User: The target is a GAF domain-containing protein from Burkholderiales.

Target sequence: MFGQRLFTVLAYDATSSRLGRLHSNRPDINPVGGMKRVTQSRWAEQVLHRGEIFRGSTRDDLQAVFSEYEVLWSIGCESVLNIPVRNAGITLGTLNLLDEAGRYDRADLDLAFVFAQLTVSTMEVQARQMRARDEPGRLEQV

Starting minibinder: NKKEKFIKLLKLIVAFGYEMRIIDEDDDDDDDDEEQELIKKQLKAVIKLLKFVDKMEDDPDEMKEIKKLLKKYAEEENEAILKKMEKFIDFDD

This is the structural model for those sequences.
Amino acid sequence: MFGQRLFTVLAYDATSSRLGRLHSNRPDINPVGGMKRVTQSRWAEQVLHRGEIFRGSTRDDLQAVFSEYEVLWSIGCESVLNIPVRNAGITLGTLNLLDEAGRYDRADLDLAFVFAQLTVSTMEVQARQMRARDEPGRLEQV
Amino acid sequence: NKKEKFIKLLKLIVAFGYEMRIIDEDDDDDDDDEEQELIKKQLKAVIKLLKFVDKMEDDPDEMKEIKKLLKKYAEEENEAILKKMEKFIDFDD
């Protein structure tokens, strides 16, 4: 239900449209500390704007969403659950689970949101700090 | 015993979130190191909880109890956020 072949945590600041990776259990392929500027996409609209969980069940679902899909495939990631962390209707970050194909097909989405709720304080602090930083650093698009 | 360990992890997650907000208010260079340590501790506890739930997914009665506990402590986290925002308003001394 909540497999963790790859587990990452991102902070998101809606004001600056930036994502920052706070954690990865595979930092060799997902470096911690980088920031991305979020561009318009169906994923960003669904997960970041509307605050809805994204569930991808197949390799093709990852390819449709993630530019790094080949790296994800190479470590056996063929499915995804992106869980928005929200407070007062504002998205502050995401918890991201990736594993074998179909791994999240029966995941309890209400329970997934509860896990996200447990991290709201951390995400809010980190998102605020991202907004306060005026860095010209390199940004990747999602 | 299993339940006690589960509840302990939930309490740690909430406590680490509260500590994160306290450190953020201080705003000095030592905050960055303390914040990263708290993030690691909180996420380690979250990872353990996710593994607990994953091991129990085939037991419907146990899953119902787990959901109840998680919802209870998620509500406590929300309350802690509200209290912290009031503290921000009252910080001038």

All structures and effects on binding here are computed predictions, not measurements.

For the first trial, imagine a binder that differs only by L49->S/D54->Q/E57->F. How does its affinity compare?

Advisor: Its predicted affinity is far lower, so the starting design stays. Originally, binder L49 rests against target F115, while binder D54 and E57 hydrogen-bond to the target's N-terminal backbone, and D54 pairs with target R103. The variant cannot be placed reliably, and no single substitution can be blamed.

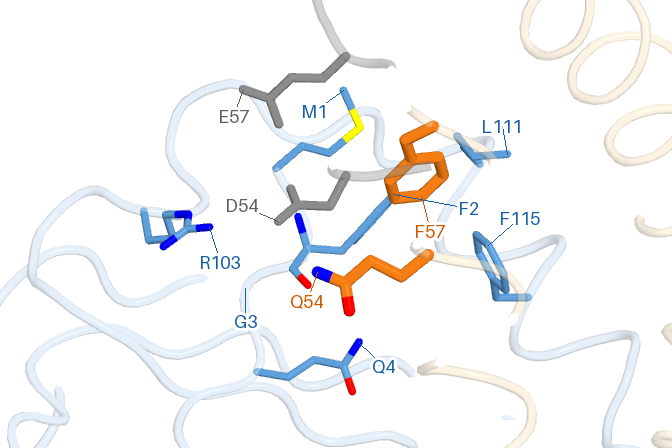
D54->Q/E57->F overlaid on the earlier pose near target M1, F2 and R103, with old side chains gray, new ones orange and target residues blue. Here and below, any dashes link polar atoms that lie close in one sampled model; the discussion ignores those that don't recur across predictions.

User: Evaluate I47->L: better binder, worse binder, or equivalent?

Advisor: A better binder, as modelled, and now the best design so far. In the binder's second helix, I47 touches target F7; leucine keeps that contact and also reaches target Q4, while binder L50 lets go of both. Moving the side chain's branch outward may suit this patch.

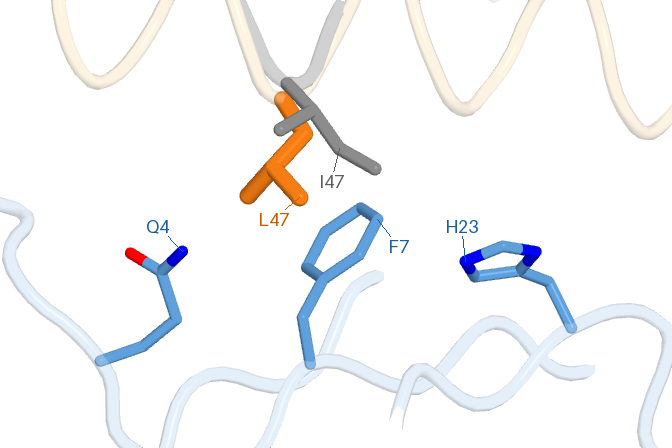
I47->L beside target Q4, F7 and H23.

User: Does R21->H lose or gain affinity relative to the best design so far?

Advisor: It is predicted to lose affinity, so R21 stays. This first-helix arginine lies against target S121 and hydrogen-bonds to it. Histidine bonds to that serine's backbone and adds contact with target V125, but binder N78 loses its bond to target N87. The longer arginine may allow better seating.

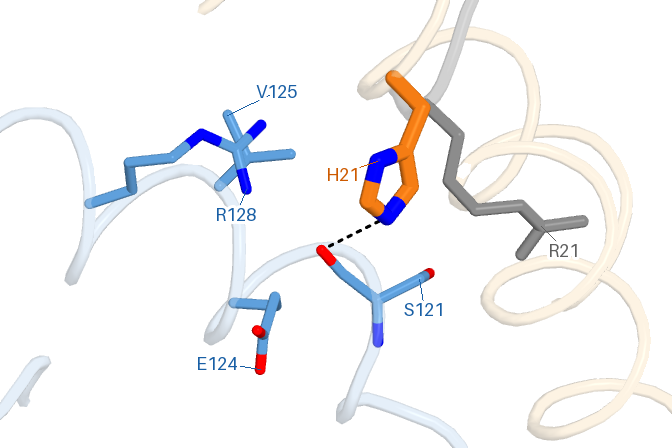
R21->H near target S121, E124 and V125.

User: Comment on whether L50->W/K67->R/I81->R favors or disfavors binding.

Advisor: It does neither in the prediction and is not kept. Binder W50 retains leucine's contacts with target F2 and F115 and extends to I83, L95 and L97. Binder R67 keeps the salt bridge to target D108 but leaves L111, and binder R81 forms one with target E124. Gains and losses may cancel.

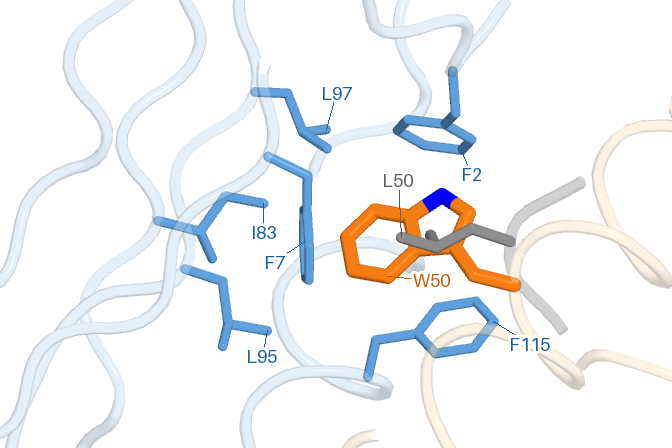
L50->W among target F2, I83, L95, L97 and F115.

User: Explain what E57->S does to binding.

Advisor: It is expected to impair binding and is dropped. Either side chain in this binder loop touches target M1. Elsewhere, binder D54 stops packing against M1 and binder K71 leaves target V114, but the local contacts offer no clear explanation.

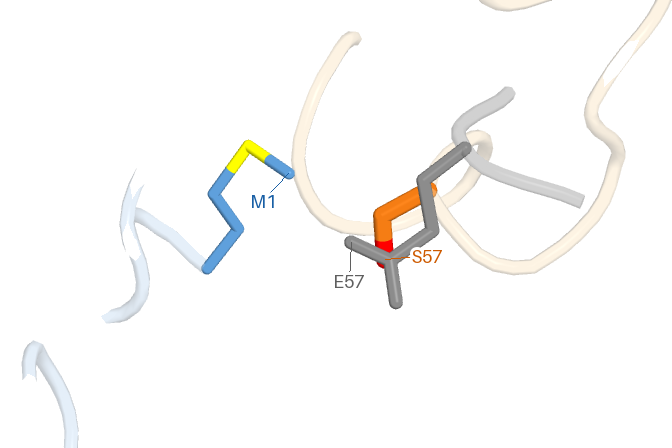
E57->S next to target M1.

User: Would the binder bind better or worse after D24->F?

Advisor: Worse, according to the prediction, so D24 remains. From the first helix, the aspartate touches target V125 and forms a salt bridge with R128. Phenylalanine contacts both and removes a repulsion with target E124, but cannot pair charges. The salt bridge seems to be worth more.

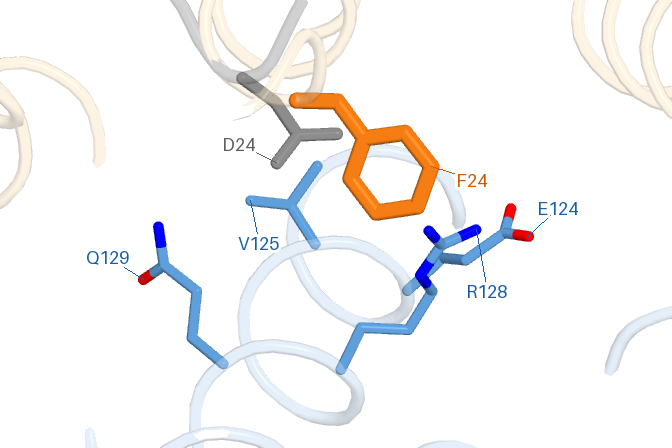
D24->F facing target E124, V125 and R128.

User: Imagine the best design so far with only A74->N changed. How does its affinity compare?

Advisor: Its computed affinity is lower, and alanine stays. A74, in the binder's third helix, only grazes target V114, Q117 and L118, and asparagine finds no lasting partner. A larger polar residue that is less suited to helices may unsettle this edge of the interface.

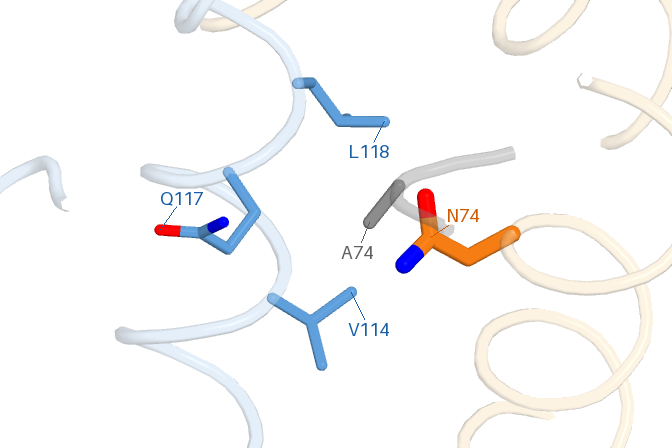
A74->N near target V114, Q117 and L118.

User: Is I39->F/D54->F/I81->H a better binder, a worse one, or equivalent?

Advisor: It is a better binder by prediction, and all three substitutions carry forward. In the second helix, F39 keeps isoleucine's contact with target Q126 and adds L22 and T122. Binder F54 trades backbone hydrogen bonds at target M1 and F2 for packing among F2, L81, A107 and A112. Binder H81 loses isoleucine's hold around target V120 in this model. The phenylalanines plausibly bury more nonpolar surface, though the trial isolates neither.

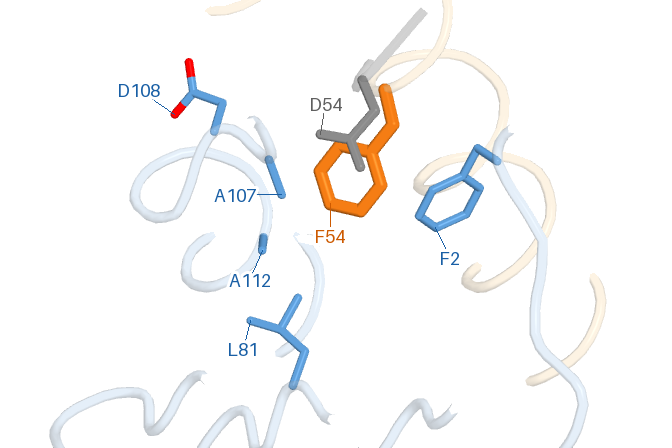
D54->F among target F2, L81, A107 and A112, with the old binder overlaid on the new pose.

User: Tell me whether Q36->K/E57->Y/K84->Y loses or gains affinity.

Advisor: It gains predicted affinity and becomes the best design so far. Binder Y84, in the third helix, hydrogen-bonds to target R128, where lysine has no stable partner. However, binder Y57 gives up glutamate's contacts with the target's R106 to D108 loop, and binder K36 replaces a faint touch on target Q126 with a like charge near R133. The new bond may help, but the credit cannot be divided.

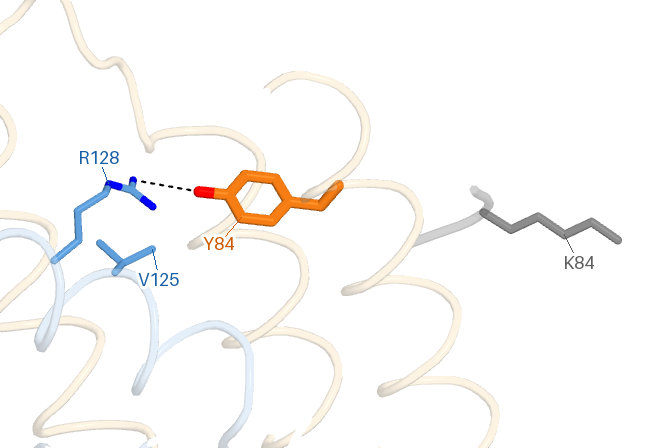
K84->Y near target V125 and R128, with the old binder overlaid on the new pose.

User: Does F39->D favor or disfavor binding?

Advisor: It strongly disfavors binding in the model, so F39 stays. The binder's ring lies across target V9, L22, T122 and Q126. With aspartate, the binder sits differently, and that residue meets target V125 and hydrogen-bonds to Q129 instead. Burying a charge in the largely nonpolar patch is probably too costly.

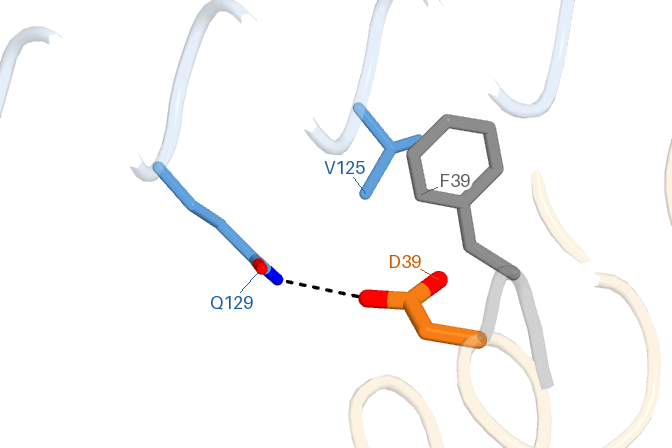
F39->D near target V125 and Q129, with the old binder overlaid on the new pose.

User: What does K40->E do to binding?

Advisor: It leaves predicted binding about unchanged and is not adopted. Binder K40, in the second helix, just brushes target H23, while glutamate settles against it. Tolerating a charge reversal suggests that this position contributes little.

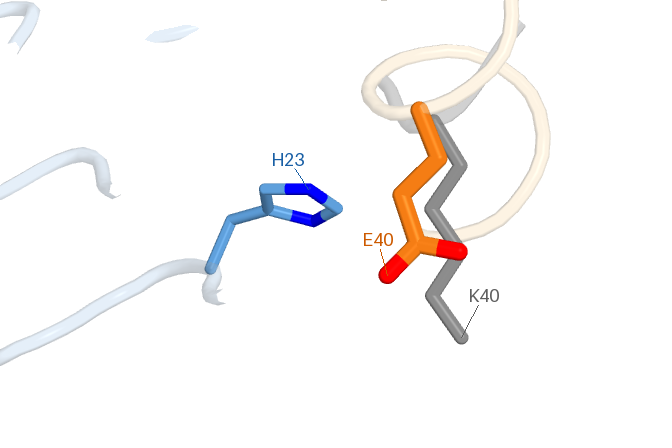
K40->E beside target H23.

User: Would binding be better or worse after K36->V/F39->L/Y73->L?

Advisor: Far worse, as computed, and none is kept. Beforehand, binder K36 sits near target R133, binder F39 covers the patch around target L22, and binder Y73 skims target L118. The variant has no dependable placement to compare. Losing the ring at 39 may contribute, but earlier designs dock with isoleucine there, so that alone is a doubtful explanation.

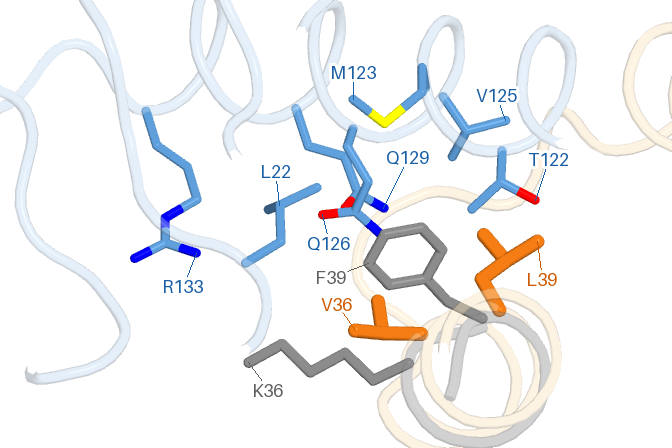
F39->L/K36->V near target L22, T122, Q126 and R133.

User: Picture a version differing only by R21->S/D58->S/K67->G. How does its affinity compare?

Advisor: Much lower affinity is predicted, so the best design so far stands. Binder R21 hydrogen-bonds to target S121, binder K67 pairs with target D108 and touches L111, and binder D58 hardly reaches target R106. No trustworthy arrangement emerges for the variant. Removing two long interface side chains could explain this, as could glycine weakening the third helix.

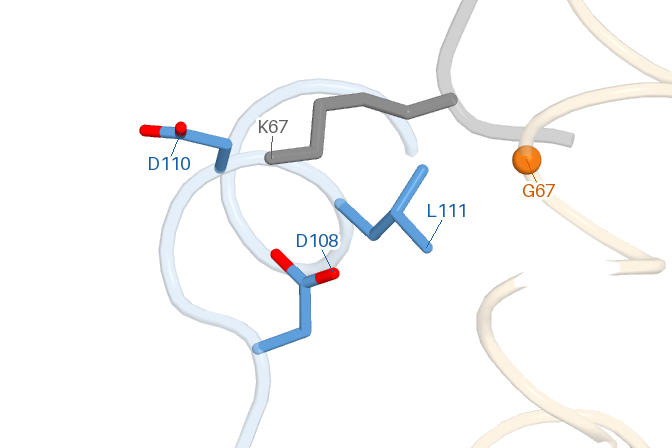
K67->G near target D108, D110 and L111.

User: Evaluate L70->S: better, worse, or equivalent?

Advisor: It is modelled as a better binder and carries forward. In the third helix, L70 contacts target L111, V114, F115 and L118; serine keeps only F115. Meanwhile, binder F6 gains target F115, binder L50 gains target A112, and binder L10 loses target L118. A smaller residue may let its neighbors settle closer, though its own contacts do not explain the gain.

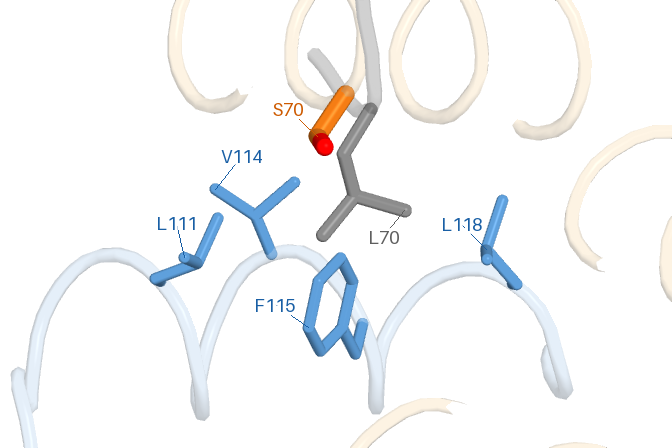
L70->S facing target L111, V114, F115 and L118.

User: Does the K55->M/E77->R/M85->Q variant lose or gain affinity?

Advisor: It loses affinity in the prediction and is set aside. Binder position 55 touches target M1 either way. In the third helix, R77 loosens glutamate's contact with target L118, and Q85 loses methionine's contact with target E124. Binder N78 and H81 also lose interactions, suggesting that this stretch of helix fits less closely.

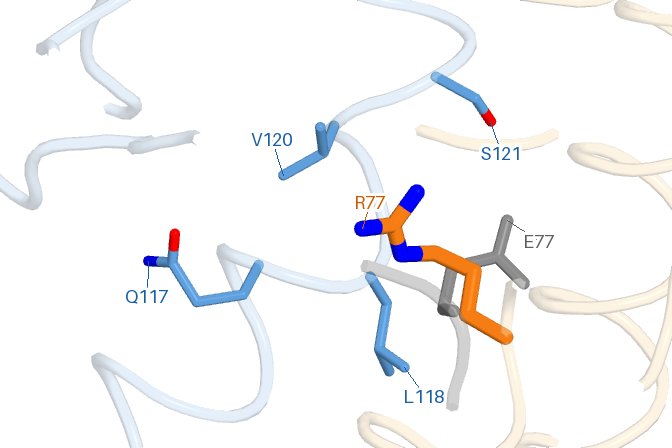
E77->R near target Q117, L118 and V120.

User: Comment on whether L43->M/I66->Y/E77->M favors or disfavors binding.

Advisor: It is expected to disfavor binding and is not retained. Binder M43 keeps leucine's contacts with target F7 and V9 but exchanges H23 for T119. Binder position 66 stays marginal to target L111, and binder M77 still meets target L118. Binder Q42 loses its hydrogen bond to the L118 backbone, which may matter, but the responsible substitution is unclear.

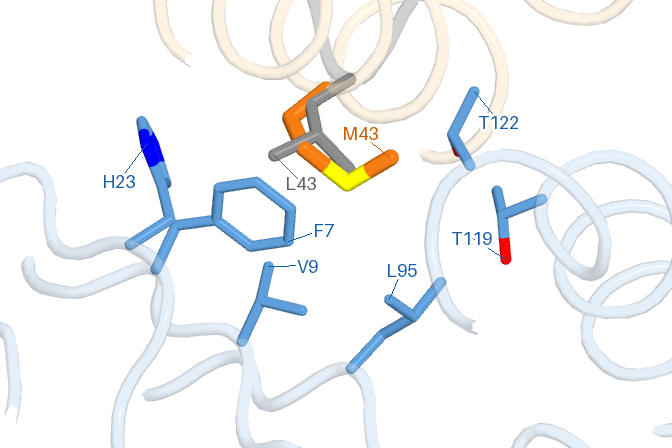
L43->M among target F7, V9, H23 and T119.

User: Which design is best overall?

Advisor: The one carrying Q36->K/I39->F/I47->L/D54->F/E57->Y/L70->S/I81->H/K84->Y. It is predicted to bind far better than the start, with a confidently modelled interface.

Final sequence: NKKEKFIKLLKLIVAFGYEMRIIDEDDDDDDDDEEKELFKKQLKAVLKLLKFVFKMYDDPDEMKEIKKLSKKYAEEENEAHLKYMEKFIDFDD

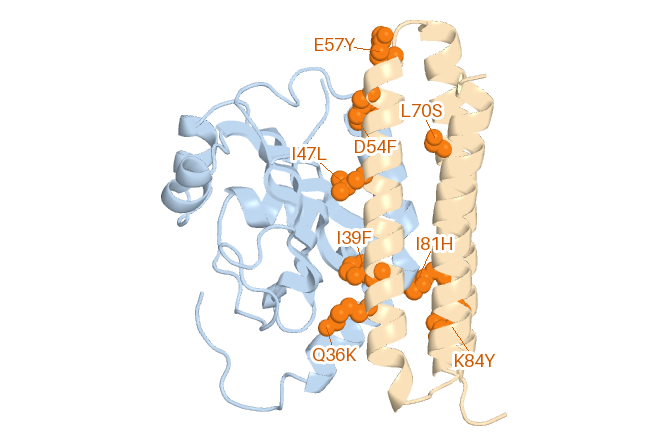
The final complex, with the target pale blue, the binder pale orange and side chains that differ from the start as orange spheres.

User: What does this target want from a binder?

Advisor: The predictions favor a nonpolar face on the binder's second helix. That means phenylalanine at 39 against target V9, L22 and T122, leucines at 43 and 47 around target F7, and binder L49, L50, V53 and F54 over the region of target F2 and F115.

Around that core, they favor matched polar partners: binder R21 with target S121, binder D24 with target R128, binder Q42 with target T122, and binder K67 with target D108. The third helix does best with small residues at 70 and 74. Farther along it, binder H81 and M85 both meet target E124 in the final model.

The predictions argue against aspartate at binder position 39, asparagine at 74, shortening R21, or trading the D24 salt bridge for a ring. Bulk alone is no guide: the variant with tryptophan at 50 reaches more of the target without a predicted gain, whereas trimming L70 to serine improves predicted binding.